A lone tyrosine stands among phenylalanines, leucines and several charged residues at this mostly helical site on the sigma-70 factor of RNA polymerase from Filimonas. The structures and all effects on binding below were computed, not measured.

Target: MKRIMYTHCSDTEILNLIRSGNADAFGVLHTRYAKSALRAALKITKDLHAAEDIVQDIFLSLWRNHATIEIEDISKYLFTCVKYGSVRYLSKRGREQMPGEALPETASHLTPEDVYNSRFLEKCLQLAIDRLPEKCRVIFIDSKIKGLTAKQIAAEQGISARTVEKQVENGVSKVKKSLEKVASLFFL

Starting binder, a 65-residue minibinder: MEKFLEEFEKLLEKLEEGKEDPDKIFRQMFNLFANMLNKGYGPDEILENIPEEVLEEVKRLRKKQ

Backbone model:
Amino acid sequence: MKRIMYTHCSDTEILNLIRSGNADAFGVLHTRYAKSALRAALKITKDLHAAEDIVQDIFLSLWRNHATIEIEDISKYLFTCVKYGSVRYLSKRGREQMPGEALPETASHLTPEDVYNSRFLEKCLQLAIDRLPEKCRVIFIDSKIKGLTAKQIAAEQGISARTVEKQVENGVSKVKKSLEKVASLFFL
Amino acid sequence: MEKFLEEFEKLLEKLEEGKEDPDKIFRQMFNLFANMLNKGYGPDEILENIPEEVLEEVKRLRKKQ
Repeated sequence: MKRIMYTHCSDTEILNLIRSGNADAFGVLHTRYAKSALRAALKITKDLHAAEDIVQDIFLSLWRNHATIEIEDISKYLFTCVKYGSVRYLSKRGREQMPGEALPETASHLTPEDVYNSRFLEKCLQLAIDRLPEKCRVIFIDSKIKGLTAKQIAAEQGISARTVEKQVENGVSKVKKSLEKVASLFFL
Repeated sequence: MEKFLEEFEKLLEKLEEGKEDPDKIFRQMFNLFANMLNKGYGPDEILENIPEEVLEEVKRLRKKQ
């Protein structure tokens, strides 16, 4: 029951322990996020068993790759993986109803391609952010990646908090639209 | 970018022909897109270079699967 020792650790501290192979820290991470990930997956798939499988596959993949994954915001990473896995499930469900092709023997676990698809969407996000106008990009990163408040960003950038809020809104809208177009083409 | 569009449209033609595994073709399209991202093109830049009718046909055929 060493999980009790880690329940008060930050996500950053937990991720560091997980990178070193600490299974009890991984259990704490699972406890923190499994229910909310399940709710998100269920909202997309409308299928509780599929949602449970998706969430389990995400955590299994995270455990398998713990030493090599660079994650700065685990909450953001997990919910990106949930959206991704849910879309993959819906696409795969249609394919499994079509006879005539050899079926994958290992459909019960995440594949290296599942990990690649998560990195693909992360790459799309990074490049969509990079394509923002410079001032909007800096403010967006400060707000959504670094977690600074509008007041903190306003002080740092020498502008009003209202201007910061508008720039964040514009950045979010542009990035969201770009990712939705990519998802529509390949996943939805 | 011209080579990307040429290859992407070739894959659409193969998908329309129906003689190859659709999942393999979609995976190849995905890999072409990913390669353009690795070269530093943004997702909007890539999508803007694909004619809308091509995008809609790919989406239609993917949903048909």

Each variant was built on the template, meaning the best design so far, and compared with it. Every change was to the binder.

The first variant combined D23N, R27Q and L37E in helix 2 with D44N in helix 3. The starting design had no reliable pose, so the old residues had no assignable partners. Owing to these changes, the predicted complex weakened. The variant could not be placed either, leaving the cause unknown.

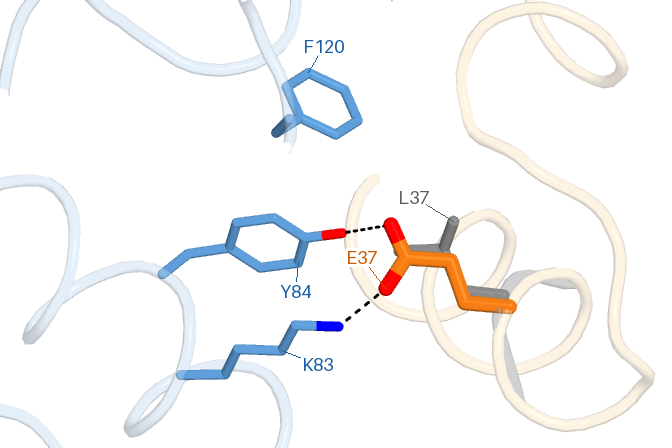
L37E with target K83, Y84 and F120, with the old side chain gray, the new one orange and target residues blue. The close-ups each come from a single predicted structure, whose polar contacts are dashed; the text counts only contacts that most of the models share.

R62L replaced a helix 4 arginine, likewise without known contacts. It was predicted to render the binder less potent than the template. No trustworthy pose emerged to explain why.

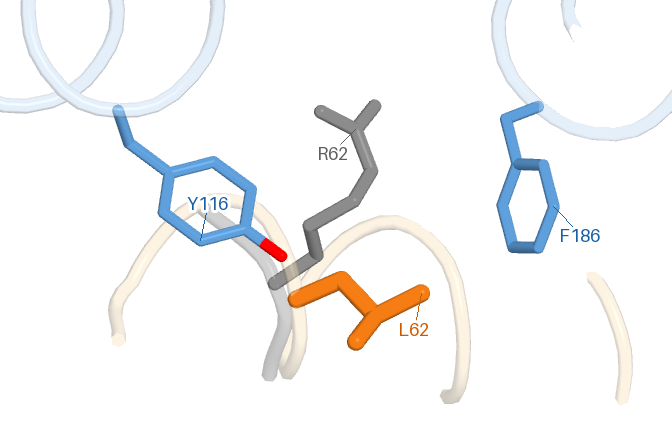
R62L with target Y116 and F186.

Next came R27Q and F33L in helix 2, with G42A and Q65E in loops, all at positions with unknown partners. After these changes, the modelled binder held on more loosely. Its placement remained uncertain.

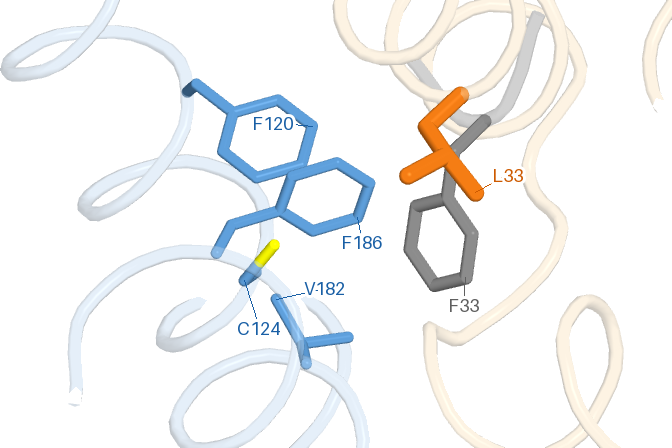
F33L with target F120, C124, V182 and F186.

F33L was then tried alone, on the same unplaced template. The predicted complex weakened. No contacts could be read, but leucine may have offered too little hydrophobic surface.

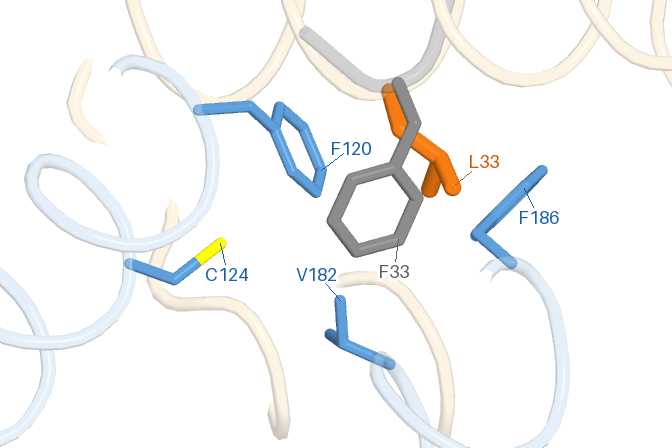
F33L with target F120, C124, V182 and F186.

L37D put an acid in place of a helix 2 leucine with no established contacts. The binder was predicted to be less potent, again without a settled pose. Both acids tried here accompanied losses, suggesting a dislike of negative charge.

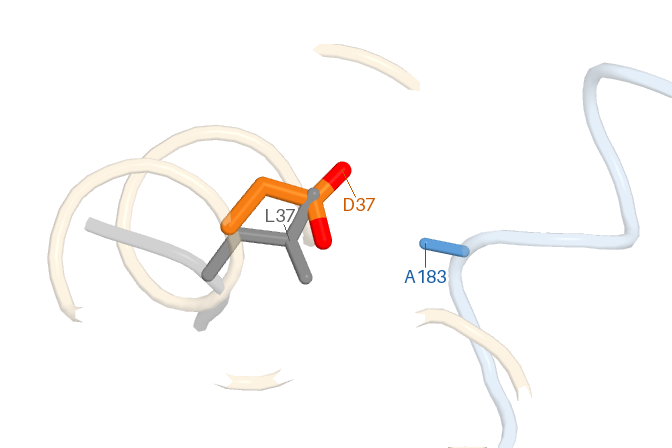
L37D with target A183.

F30Q exchanged a helix 2 phenylalanine, partners unknown, for glutamine. After this change, the modelled binder held on far more tightly, and the variant became the template. A credible pose appeared, with Q30 lying against the target's Y116, F120, F186 and F187 and hydrogen bonding to its N117. Glutamine probably fitted between the rings while supplying a polar tip that phenylalanine lacked.

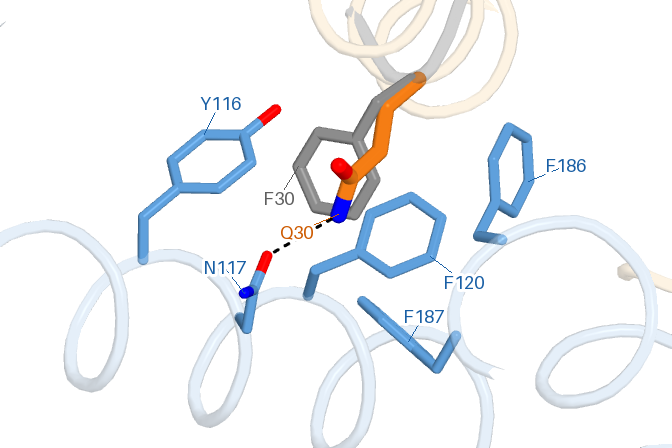
F30Q with target Y116, N117, F120, F186 and F187.

G42S altered a loop glycine that only grazed the target's L127 and R131. The predicted complex strengthened, and the change was kept. S42 rested against both residues, while the binder's P43 traded contact with target A128 for V182. A small side chain may have filled a gap and steadied the loop.

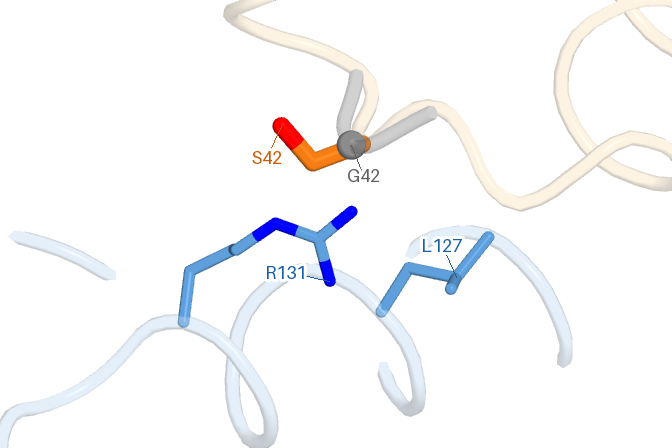
G42S with target L127 and R131.

R27L, S42M, V58I and R62I came together. R27 had formed a salt bridge with target E113 and leaned on Y116, and S42 had met target L127 and R131. In helix 4, V58 had touched target L185, while R62 had hydrogen bonded to the backbone of target S184 and L185 and lain along L185, F186 and F187. The set was predicted to make the binder much less potent. The pose became unreliable, and no single change could be blamed.

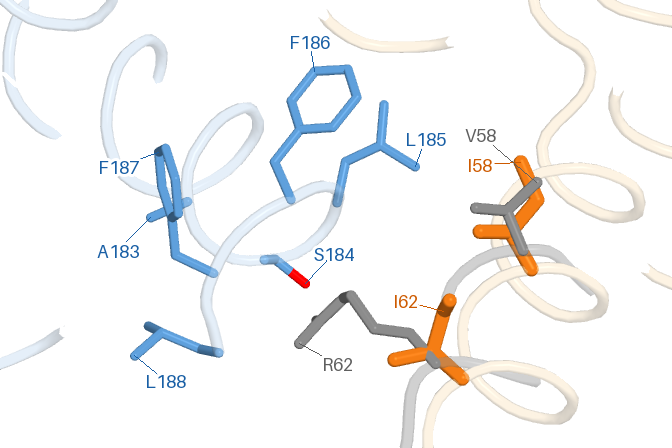
R62I and V58I with target residues A183 through L188.

F8Y added a hydroxyl to a helix 1 ring that just brushed the target's L185. Afterward, the modelled binder held on far more loosely and had no dependable pose. So marginal a contact did not explain this; perhaps the hydroxyl disturbed the binder's own core.

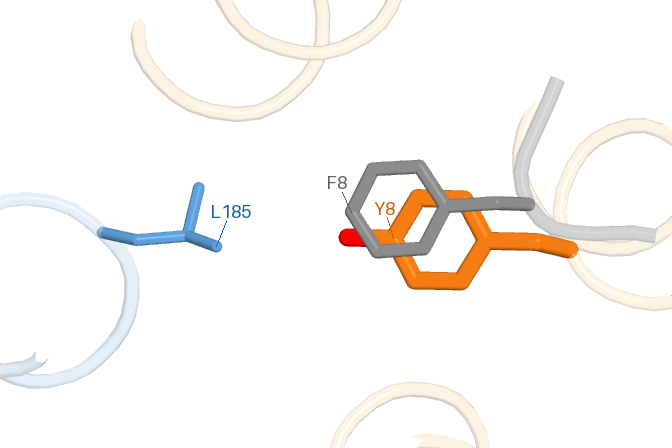
F8Y with target L185.

S42E replaced the serine resting on target L127 and R131. Owing to this change, the predicted complex weakened sharply, and its arrangement became uncertain. An acid beside an arginine looked attractive, but the spot may have had room only for something small, consistent with methionine's earlier showing.

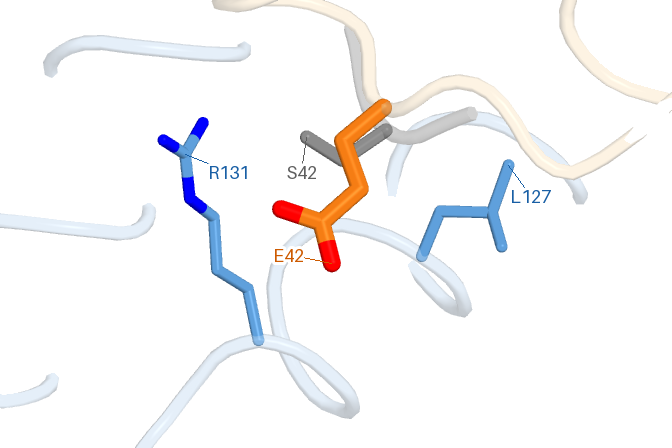
S42E with target L127 and R131.

R62P removed the arginine that bonded to the target's backbone and lay along its L185, F186 and F187. It was expected to render the binder far less potent. P62 made no lasting contact. Proline lacked arginine's reach and hydrogen bond donors, and may also have distorted helix 4.

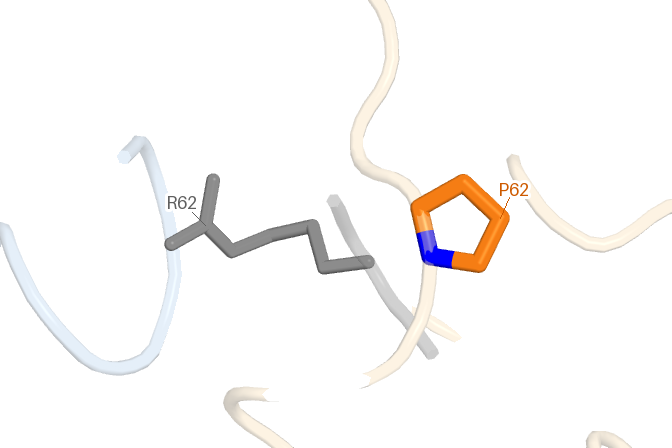
R62P, with no target residue close enough to be drawn.

K59Y changed a helix 4 lysine lying against target S184 and L185. The modelled binder then held on more loosely than the template. Y59 kept only the S184 contact, so a rigid ring probably followed this surface less well than lysine's flexible chain.

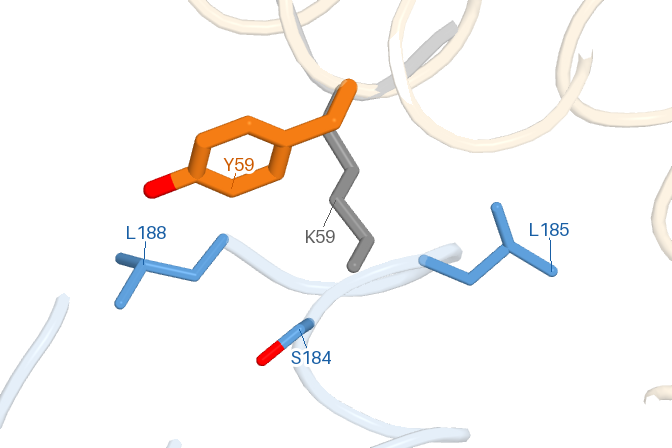
K59Y with target S184, L185 and L188.

F33H replaced the ring nestled against the target's F120, V182 and F186. The predicted complex weakened greatly, and no convincing pose remained. Taken with F33L, this suggested that the patch needed a side chain both large and nonpolar.

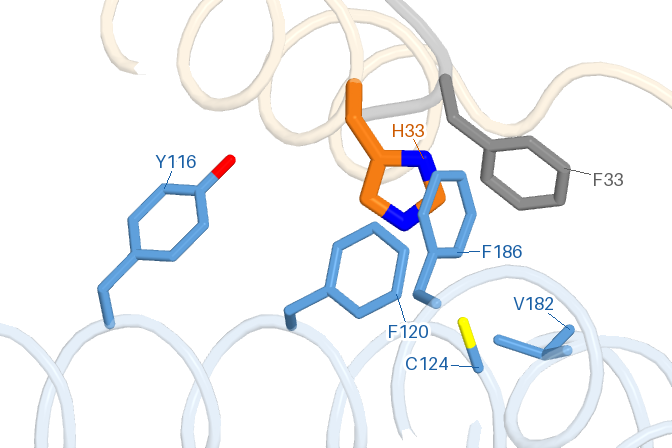
F33H with target Y116, F120, C124, V182 and F186.

R27S, N31R, A34G and N38D all fell in helix 2. On the target, R27 had engaged E113 and Y116, N31 had hydrogen bonded to Y116, A34 had touched F120, and N38 had skimmed K123. The binder was predicted to be about equally potent, so the template stayed. S27 lost contact, R31 lay on target Y116, G34 grazed Y116 and F120, and D38 formed a salt bridge with K123. Gains and losses may have cancelled.

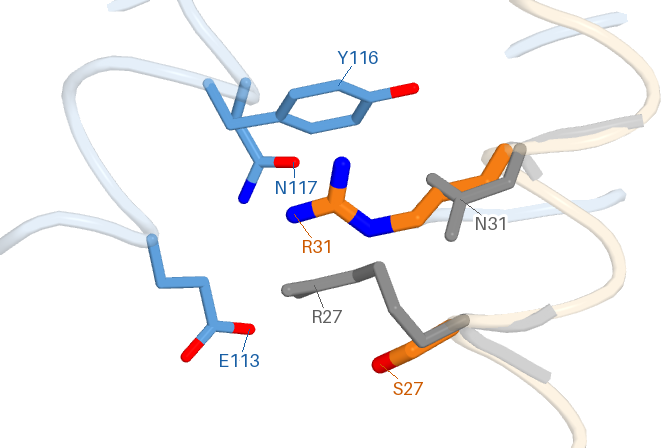
R27S and N31R with target E113, Y116 and N117.

Another variant joined F26L, R27N and N31R with L47Y in helix 3. F26 had no regular target contact, R27 and N31 had the partners just described, and L47 lay against target K181. After these changes, the modelled binder held on much more loosely. L26 and N27 made no lasting contact and R31 scarcely reached target Y116, although Y47 met target K181, V182 and L185 and hydrogen bonded to the backbone of the first two. Those additions did not account for the outcome; the larger ring, or altered internal packing at position 26, may have shifted the helices.

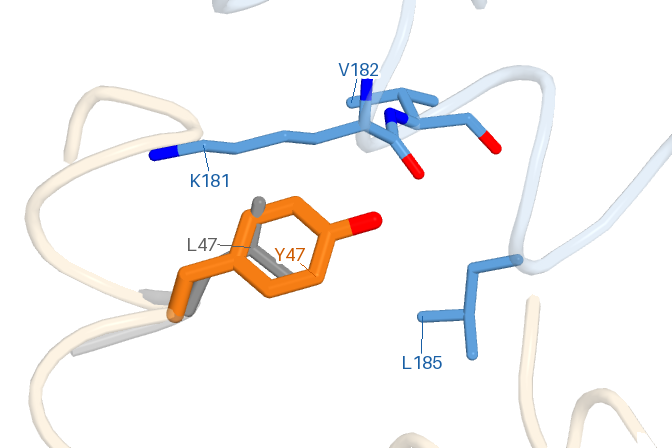
L47Y with target K181, V182 and L185.

N31R and A34G returned alongside M36Q and K63R. N31 had bonded to target Y116 and A34 had touched F120, whereas M36 had no consistent partner and K63 only brushed target L188. Owing to this set, the predicted complex strengthened, and all four changes entered the template. R31 lay on target Y116, G34 grazed Y116 and F120, Q36 stayed clear, and R63 still brushed L188. The binder's R27 lost its contacts with target E113 and Y116, so that salt bridge seemed dispensable. Arginine against an aromatic ring was a plausible benefit, but no change was isolated.

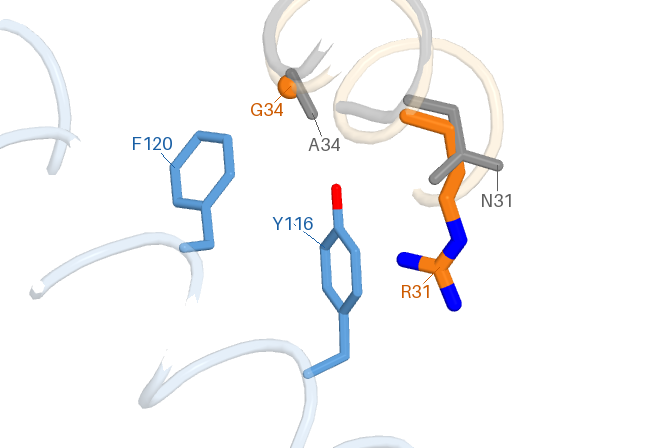
A34G and N31R with target Y116 and F120.

M29F, R31H, Y41P and K59R followed. On the target, M29 had just reached F186, R31 had covered Y116, the loop residue Y41 had skimmed L127 and R131, and K59 had met S184 and L185. The set was predicted to render the binder far less potent. No firm pose survived. Proline may have reshaped the loop, though any of the changes could have contributed.

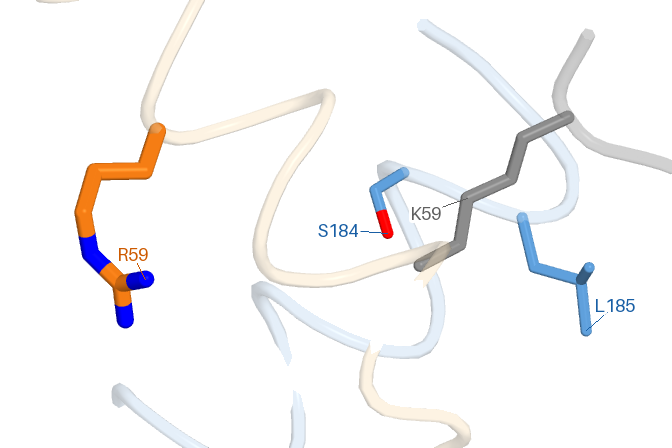
K59R with target S184 and L185.

R62M replaced an arginine that, in this template, lay against target F186 and F187. Afterward, the modelled binder held on far more loosely. M62 touched target L185 and F186 but missed F187. Since leucine, isoleucine and proline here had also accompanied losses, arginine's length and charged tip probably mattered more than hydrophobicity.

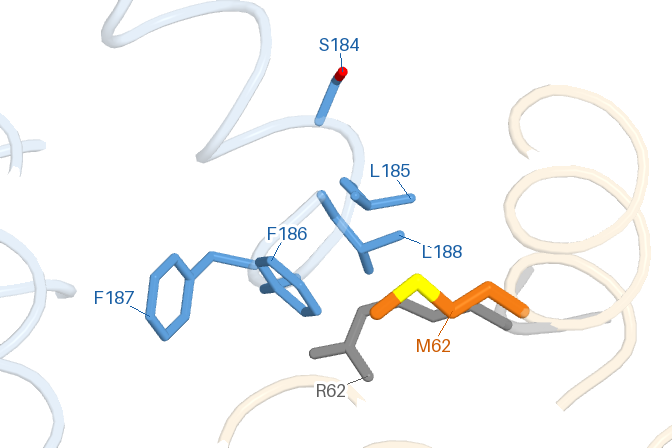
R62M with target residues S184 through L188.

The best design overall carried F30Q, N31R, A34G, M36Q, G42S and K63R. It had a confidently modelled interface and was predicted to bind far better than the start.

Final binder: MEKFLEEFEKLLEKLEEGKEDPDKIFRQMQRLFGNQLNKGYSPDEILENIPEEVLEEVKRLRRKQ

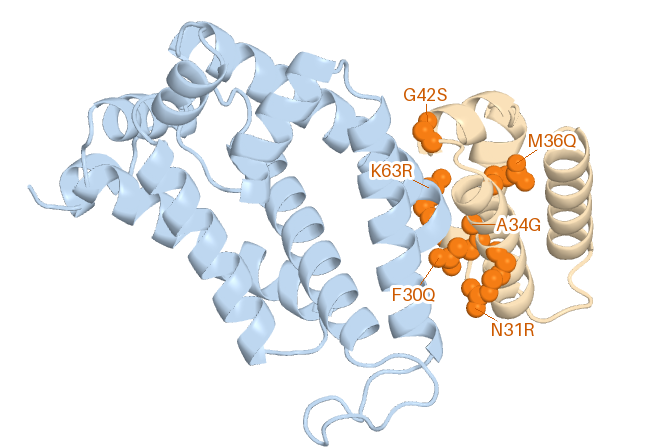
The final complex, with the target pale blue, the binder pale orange and side chains that differ from the start as orange spheres.

The predictions favored a binder whose helix 2 covered the target's aromatic patch. That meant glutamine at 30 to reach target N117 between the rings, phenylalanine at 33 against target F120, V182 and F186, and leucine at 37 against target F120, K123, C124 and L127. Arginine at 31, on target Y116, had less direct support. A small serine suited loop position 42, and nearby the binder's G40 backbone and E45 engaged target R131, while its D44 paired with target K181. In helix 4, the nonpolar L55 and V58 and the flexible K59 lined target L185, and arginine at 62 spanned target F186 and F187.

The predictions disfavored phenylalanine at binder position 30, smaller or more polar residues at 33, acids at 37 or 42, tyrosine at 8 or 59, and nonpolar replacements for R62.